Substitutions in a minibinder against ribonuclease VapC

The target is ribonuclease VapC from Alphaproteobacteria: MFSLDATTVVDFLRRPSPELVQRMAAAQRAGDLVICAVVLFELSYGAARKAHPTHLDRLNDFLDGGVTVLELDTADAWAAGQIRAELERNGQGIGPFDTLIAGQAKRRGLTLVTSNIREFARVPGLALEDWRA

The starting minibinder is: SKKEEILEAEIEIVQAEEDEVIRELEALQASSSSGSSKEEKKKKIEKLLEILKNLVIKAFRLKKKLKKEEEENQ

A model of the two together, with the target as the first chain:
Amino acid sequence: MFSLDATTVVDFLRRPSPELVQRMAAAQRAGDLVICAVVLFELSYGAARKAHPTHLDRLNDFLDGGVTVLELDTADAWAAGQIRAELERNGQGIGPFDTLIAGQAKRRGLTLVTSNIREFARVPGLALEDWRA
Amino acid sequence: SKKEEILEAEIEIVQAEEDEVIRELEALQASSSSGSSKEEKKKKIEKLLEILKNLVIKAFRLKKKLKKEEEENQ
Repeated sequence: MFSLDATTVVDFLRRPSPELVQRMAAAQRAGDLVICAVVLFELSYGAARKAHPTHLDRLNDFLDGGVTVLELDTADAWAAGQIRAELERNGQGIGPFDTLIAGQAKRRGLTLVTSNIREFARVPGLALEDWRA
Repeated sequence: SKKEEILEAEIEIVQAEEDEVIRELEALQASSSSGSSKEEKKKKIEKLLEILKNLVIKAFRLKKKLKKEEEENQ
């Protein structure tokens, strides 16, 4: 199961690399695509700012056509809070939305797909992939 | 239902086309003896990537239609 961050979804819909397209095709076929509800929030905000109907249509096709949106449950929130505190104690904090995304992915045993590897690599035990390269 | 079966078949056809394009991409990326210039090879790869992207988007649209049809028949 692959949890996509917002940058991966935006890159796919706008200007995908060879690897991104091929990985997305394979994961969609396998039913292995999820996003955290926080990623949906980020995508919704980004789409609303642009106010372009074609951007909203393509995003809706993507979300409704093969991606499962995962709710952020109590255990995810707890795990994210623990991760945030640990990273801040070590001077390696990441953004609060990123800690929620990472916390869910780590707790649920998901591979987080992101172009922001350097930031998320700070989270111990989080499986990461970058489908741009 | 009959509509659901048709959509499932359309998805399988699109995914078979995806596989064909992926195989062609892999063959081009592995080839250095094709006689094509480096720039011609790059343009062919870029064209195939656009085709593959459009096929993947089509598969998303078909799966959306299938999900909607399944919900209406529940």

All structures here are computed, and every effect on binding is a judgment drawn from a prediction of the interface, not a measurement.

Trial 1. Binder N54, in helix 2, has no steady contact with the target. What does N54D do to the starting design?

Prediction: Binding is essentially unchanged. The aspartate finds no lasting partner either, which probably explains why the added charge matters so little. The starting design remains the baseline, meaning the best design so far.

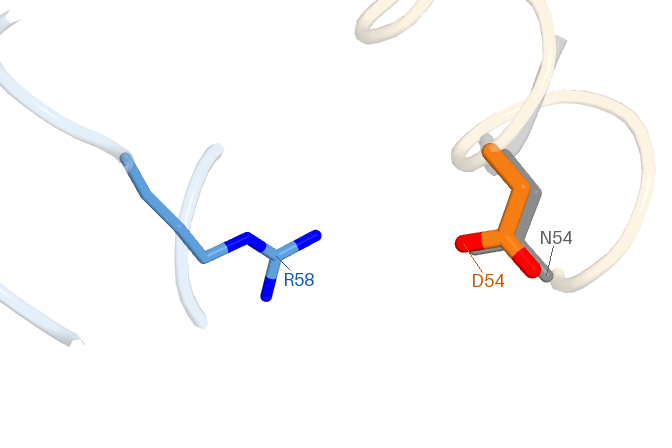
N54D near target R58, with the old side chain in gray, the new one in orange and target residues in blue. Here and below, any dashes link polar atoms that lie close in one sampled model; a bond that most other predictions lack is treated as absent in the text.

Trial 2. Binder L49, in helix 2, rests against P18 of the target. How does L49V compare with the baseline?

Prediction: The substitution is predicted to improve binding greatly and enters the baseline. Valine reaches target P16 and V21 as well as P18. Binder L25 now meets target Q22, and binder K53 gains contact with target F12 and the R14 backbone. A shorter side chain may let the helix settle closer to this nonpolar patch.

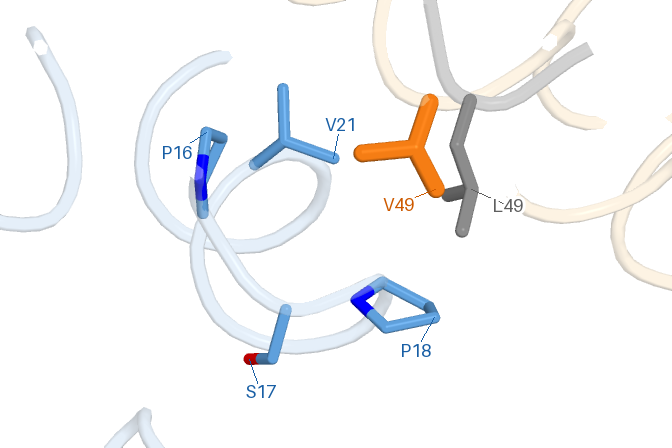
L49V with target P16, S17, P18 and V21.

Trial 3. In helix 2, binder E46 makes no lasting target contact, while binder R61 forms a salt bridge with target D61. What follows from E46P/R61Y?

Prediction: The pair is inferior by the score and is dropped. Tyrosine touches target D61 without the salt bridge, the proline contacts nothing on the target, and binder V49 loses target V21. Proline may distort the helix, or the polar bond to D61 may be missed; the trial cannot separate the two.

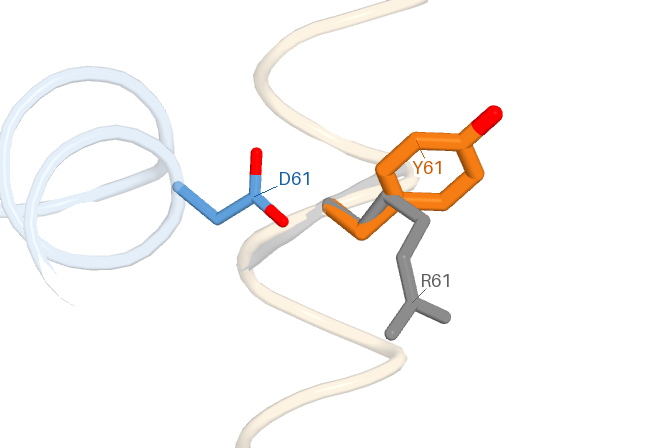
R61Y with target D61.

Trial 4. Binder L52, in helix 2, lies against target V21 and Q22. What is the effect of L52F?

Prediction: There is a large predicted loss, so leucine stays. The binder can no longer be placed on the target with confidence, leaving no new contacts to read. The ring is plausibly too bulky for the space between the helices.

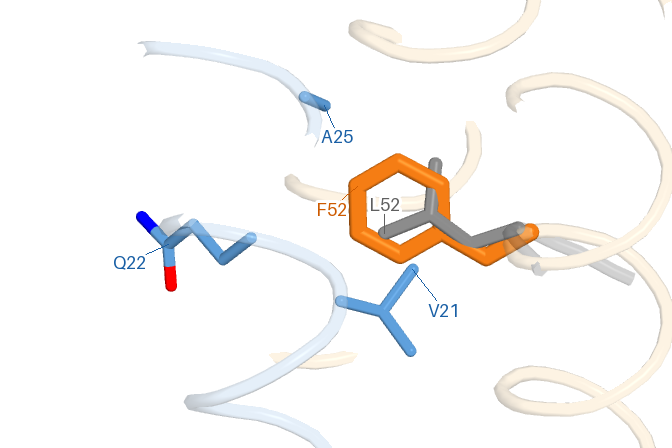
L52F with target V21, Q22 and A25.

Trial 5. Binder F60, in helix 2, nestles among target F12, Q28, D61, F62, G65, G66 and V67. Binder K64, a turn along, forms salt bridges with target D61 and D64. How does F60L/K64R fare?

Prediction: The pair is predicted to impair binding and is discarded. Arginine preserves the salt bridges, but leucine retains only target Q28, F62 and G66. Binder Q15 and E18 also lose their bonds to target R29. An underfilled pocket at position 60 is the likelier cause, though neither substitution is tried alone.

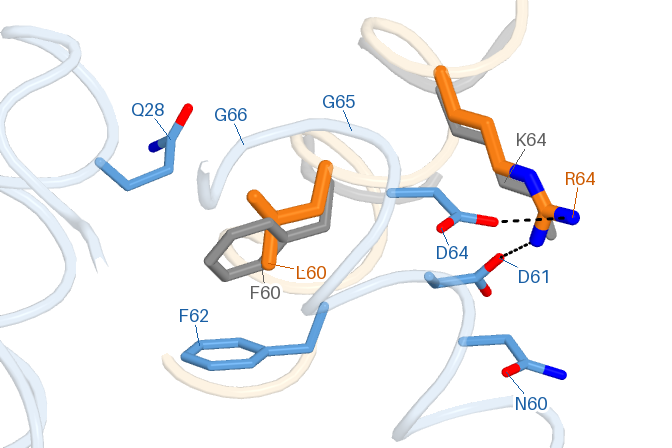
F60L/K64R with target Q28, D61, F62, D64, G65 and G66.

Trial 6. In helix 2, binder V56 contacts target F12 and A25, and binder A59 only grazes target Q28. What does V56I/A59V bring?

Prediction: It brings a predicted gain, and both substitutions are carried forward. Isoleucine adds target V21 and M24, with a backbone hydrogen bond to target Q28, and the new valine sits against Q28 too. Modestly larger nonpolar side chains seem to fill spare room, although the share due to each is unknown.

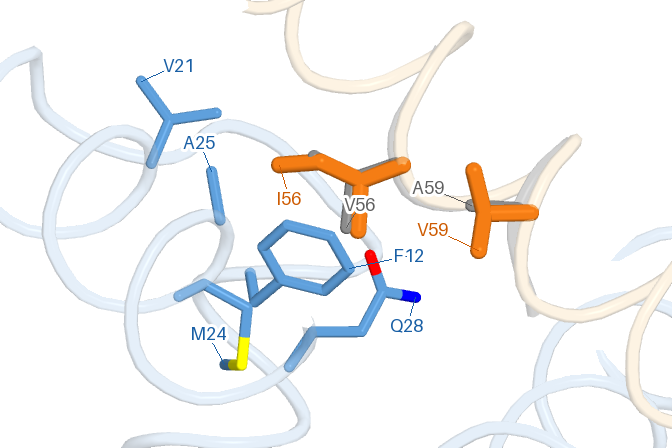
V56I/A59V with target F12, V21, M24, A25 and Q28.

Trial 7. Binder I57, in helix 2, leans on target F12. How does I57H compare?

Prediction: The score is about level, and the baseline stands. Histidine keeps target F12 and adds R58. Binder K53 and N54 gain hydrogen bonds to the target's L13 backbone and R58 respectively, while binder R61 loses its salt bridge to target D61. These changes may offset one another.

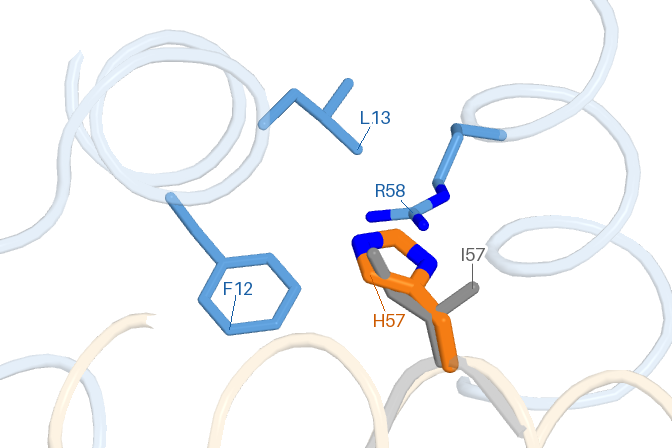
I57H with target F12, L13 and R58.

Trial 8. Binder Q15, in helix 1, touches target R29 and makes a backbone hydrogen bond to it. Binder K53, in helix 2, contacts target F12, P16 and the R14 backbone, close to the positive charge of target R58. What happens with Q15F/K53Q?

Prediction: The pair is superior by the score and joins the baseline. Phenylalanine covers target Q28 and R29, keeping the backbone bond. Glutamine holds on to target F12 and P16 and hydrogen-bonds to the backbone of F12 and L13. Binder N54 bonds to target R58, while binder E18 loses its salt bridge with target R29. Broader packing, relief of charge repulsion, or both could be responsible.

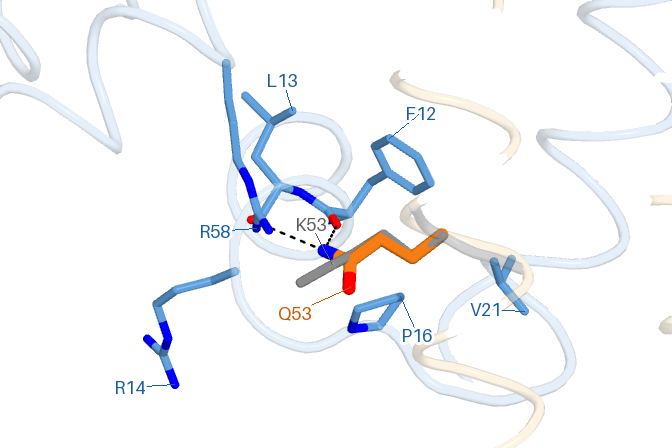
K53Q with target F12, L13, R14, P16, V21 and R58.

Trial 9. Binder I56 sits among target F12, V21, M24, A25 and Q28. What is the result of I56W?

Prediction: Tryptophan is predicted to impair binding severely, and isoleucine is retained. The ring reaches target F62 and G66 and hydrogen-bonds to the M24 backbone, but gives up V21. Binder I57 loses target F12 and R58, and binder N54 loses R58 as well, though binder E18 regains its salt bridge. The bulky ring probably pushes the neighboring part of helix 2 away, despite its own wider reach.

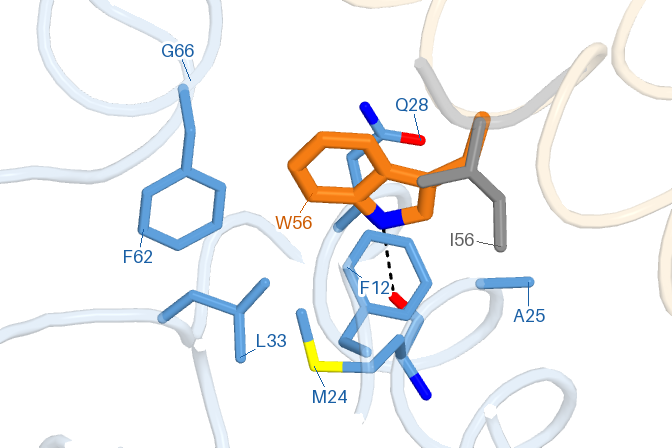
I56W with target F12, M24, A25, Q28, L33, F62 and G66.

Trial 10. In the current baseline, binder I57 touches both F12 and R58 of the target. What does I57H do in this setting?

Prediction: Again there is no appreciable change, and it is not adopted. Histidine has the same partners, while binder N54 loses its hydrogen bond to target R58. The position appears to accept either a nonpolar side chain or a polar ring.

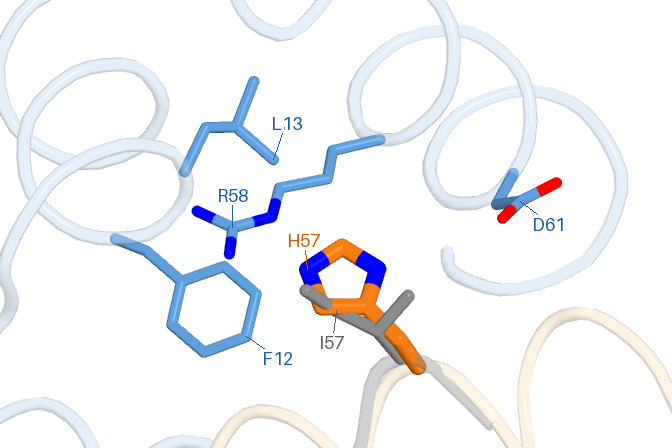
I57H with target F12, L13, R58 and D61.

Trial 11. Binder F15 lies over target Q28 and R29, and binder V49 contacts target P16, P18 and V21. How does F15L/V49L fare?

Prediction: A predicted loss leaves the baseline in place. Leucine at 15 keeps only the backbone bond to target R29, and leucine at 49 touches only target P18. Binder L25 and L52 both lose target Q22. Since trial 2 favors valine over leucine at 49, that reversal probably contributes, and the missing ring at 15 may add to it.

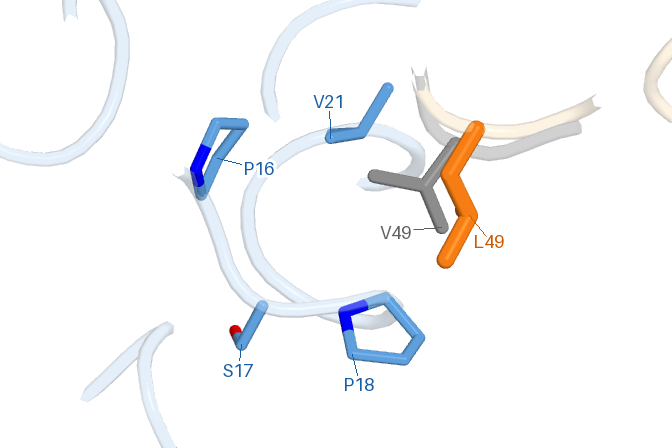
V49L with target P16, S17, P18 and V21.

Trial 12. Binder E18, in helix 1, just brushes target A25 and Q28, and binder N54 hydrogen-bonds to target R58. What comes of E18K/N54V?

Prediction: Binding holds about steady, and the pair is set aside. Lysine contacts target A25 and hydrogen-bonds to Q28, whereas valine has no steady partner. Among other shifts, binder Q29 bonds to target Q22 and binder F60 loses target Q28. The bond from position 54 looks dispensable, unless the new contacts compensate for it.

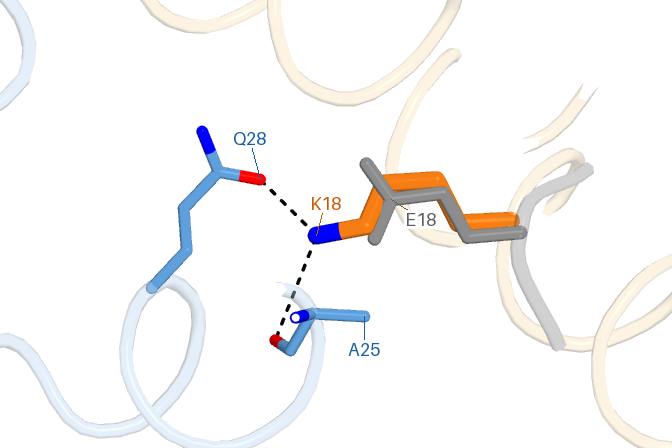
E18K with target A25 and Q28.

Trial 13. Binder R61 touches target D61 and pairs with its charge. What is the effect of R61H?

Prediction: The two designs are roughly equal by the score, so arginine stays. Histidine makes a hydrogen bond to target D61, and binder K64 forms a salt bridge with that same aspartate. A full charge at binder position 61 thus seems unnecessary when D61 has other polar partners.

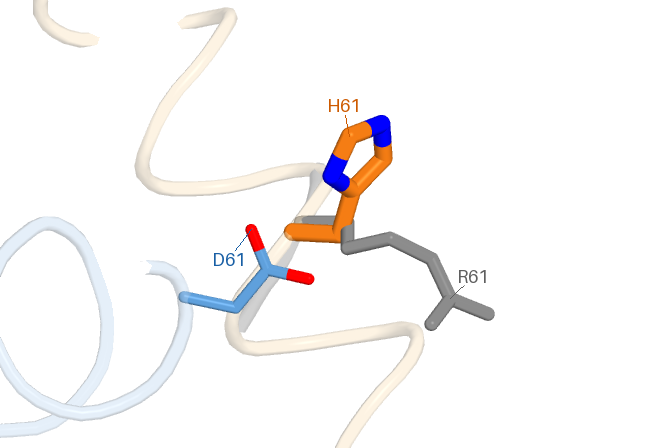
R61H with target D61.

Trial 14. Binder E18 makes only glancing contact with target A25 and Q28, while binder K64 has a salt bridge to target D64. How does E18F/K64D compare?

Prediction: The outcome is neutral, and neither substitution is kept. The new phenylalanine and binder L52 both contact target A25, binder N54 loses target R58, and the new aspartate sits near the like charge of target D64. Either that salt bridge matters little, or the added packing makes up for it.

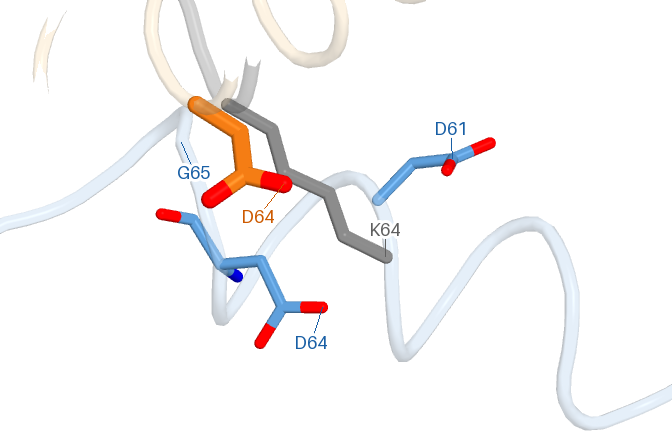
K64D with target D61, D64 and G65.

Trial 15. Binder E20, in helix 1, has no regular partner on the target. What does E20A do?

Prediction: Binding is much the same, and the baseline is unaltered. Alanine makes no steady contact either, as expected for a position outside the interface.

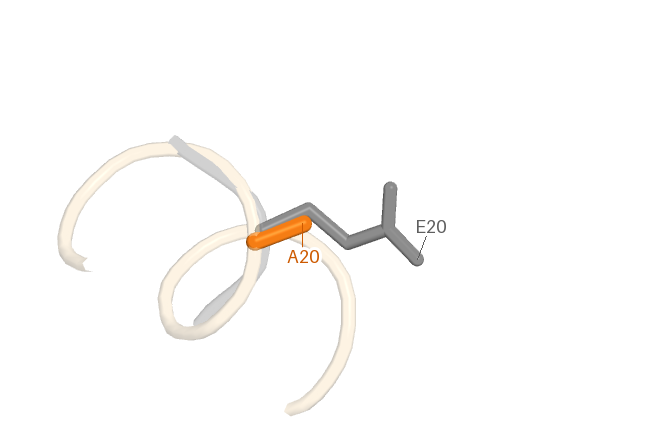
E20A, with no target residue near enough to be drawn.

Trial 16. Binder K63, in helix 2, rests on target G65. What follows from K63R?

Prediction: There is no clear gain or loss, and lysine is retained. Arginine keeps target G65 and adds a hydrogen bond to the target's Q28 backbone. Such a bond at the rim may be worth little because water competes for it.

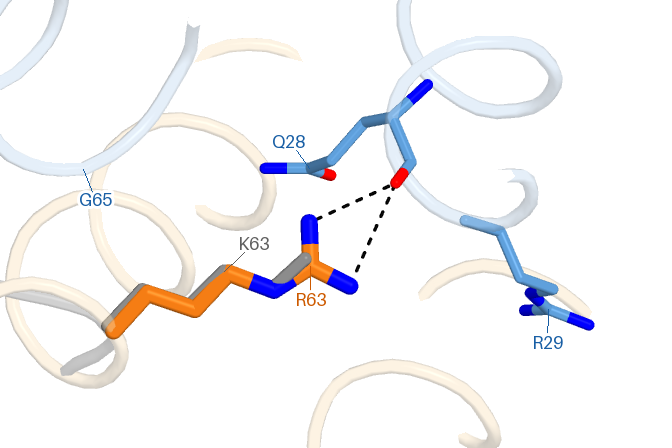
K63R with target Q28, R29 and G65.

Trial 17. Binder Q29, in helix 1, skims target P18 and Q22. Binder Q53 touches target F12 and P16 and bonds to the backbone of F12 and L13. How does Q29M/Q53R fare?

Prediction: The pair ties with the baseline and is not taken up. Methionine settles against target P18. Arginine keeps the glutamine's contacts and adds the target's R14 backbone, but brings a positive charge near target R58. Binder N54 loses R58, and binder E18 regains its salt bridge to target R29. The extra contacts may balance the repulsion, so a positive charge at 53 is not ruled out.

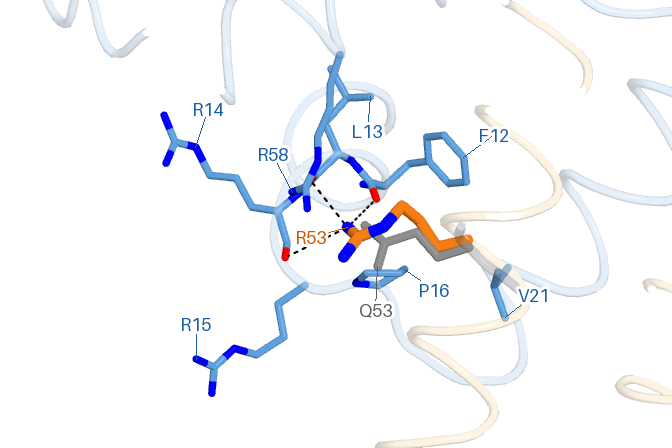
Q53R with target F12, L13, R14, R15, P16, V21 and R58.

The best design overall is the baseline from trial 8, carrying Q15F/L49V/K53Q/V56I/A59V. It has a confidently modelled interface and is predicted to bind far better than the starting design.

Its sequence is: SKKEEILEAEIEIVFAEEDEVIRELEALQASSSSGSSKEEKKKKIEKLVEILQNLIIKVFRLKKKLKKEEEENQ

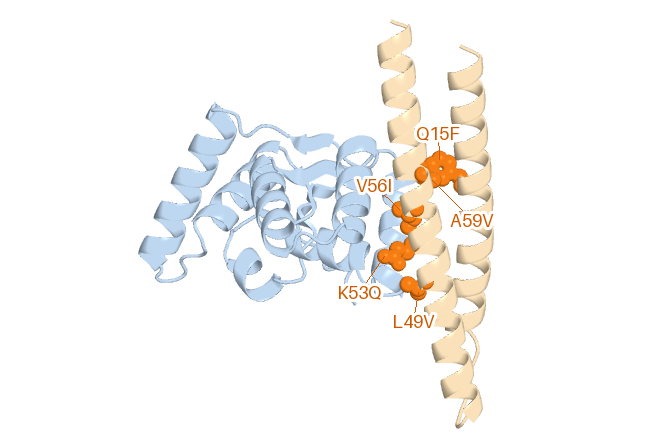
The final complex, with the target in pale blue, the binder in pale orange and the side chains that differ from the start as orange spheres.

Against this target, the predictions favor closely fitted nonpolar side chains along binder helix 2. These are valine at 49 for target P16, P18 and V21, leucine at 52 for target V21 and Q22, and isoleucine at 56 for target F12, V21, M24 and A25. Valine at 59 meets target Q28, and phenylalanine at 60 fills the pocket by target F12, F62, G65 and G66. Position 53 suits a long polar side chain that bonds to the target backbone around F12 and L13. In helix 1, F15 covers target Q28 and R29, and D19 pairs with R29. The support for the choices at 15, 53, 59 and 60, and for isoleucine over valine at 56, comes from paired substitutions, and D19 is never varied.

Binder positions 18, 20, 29, 54, 57, 63 and 64 appear tolerant, as does 61 toward histidine, and extra polar bonds at the rim bring no evident predicted benefit. The predictions argue most strongly against phenylalanine at 52 and tryptophan at 56, and also against leucine at 49. Less certainly, they discourage shrinking the rings at 15 and 60 to leucine, or combining proline at 46 with tyrosine at 61.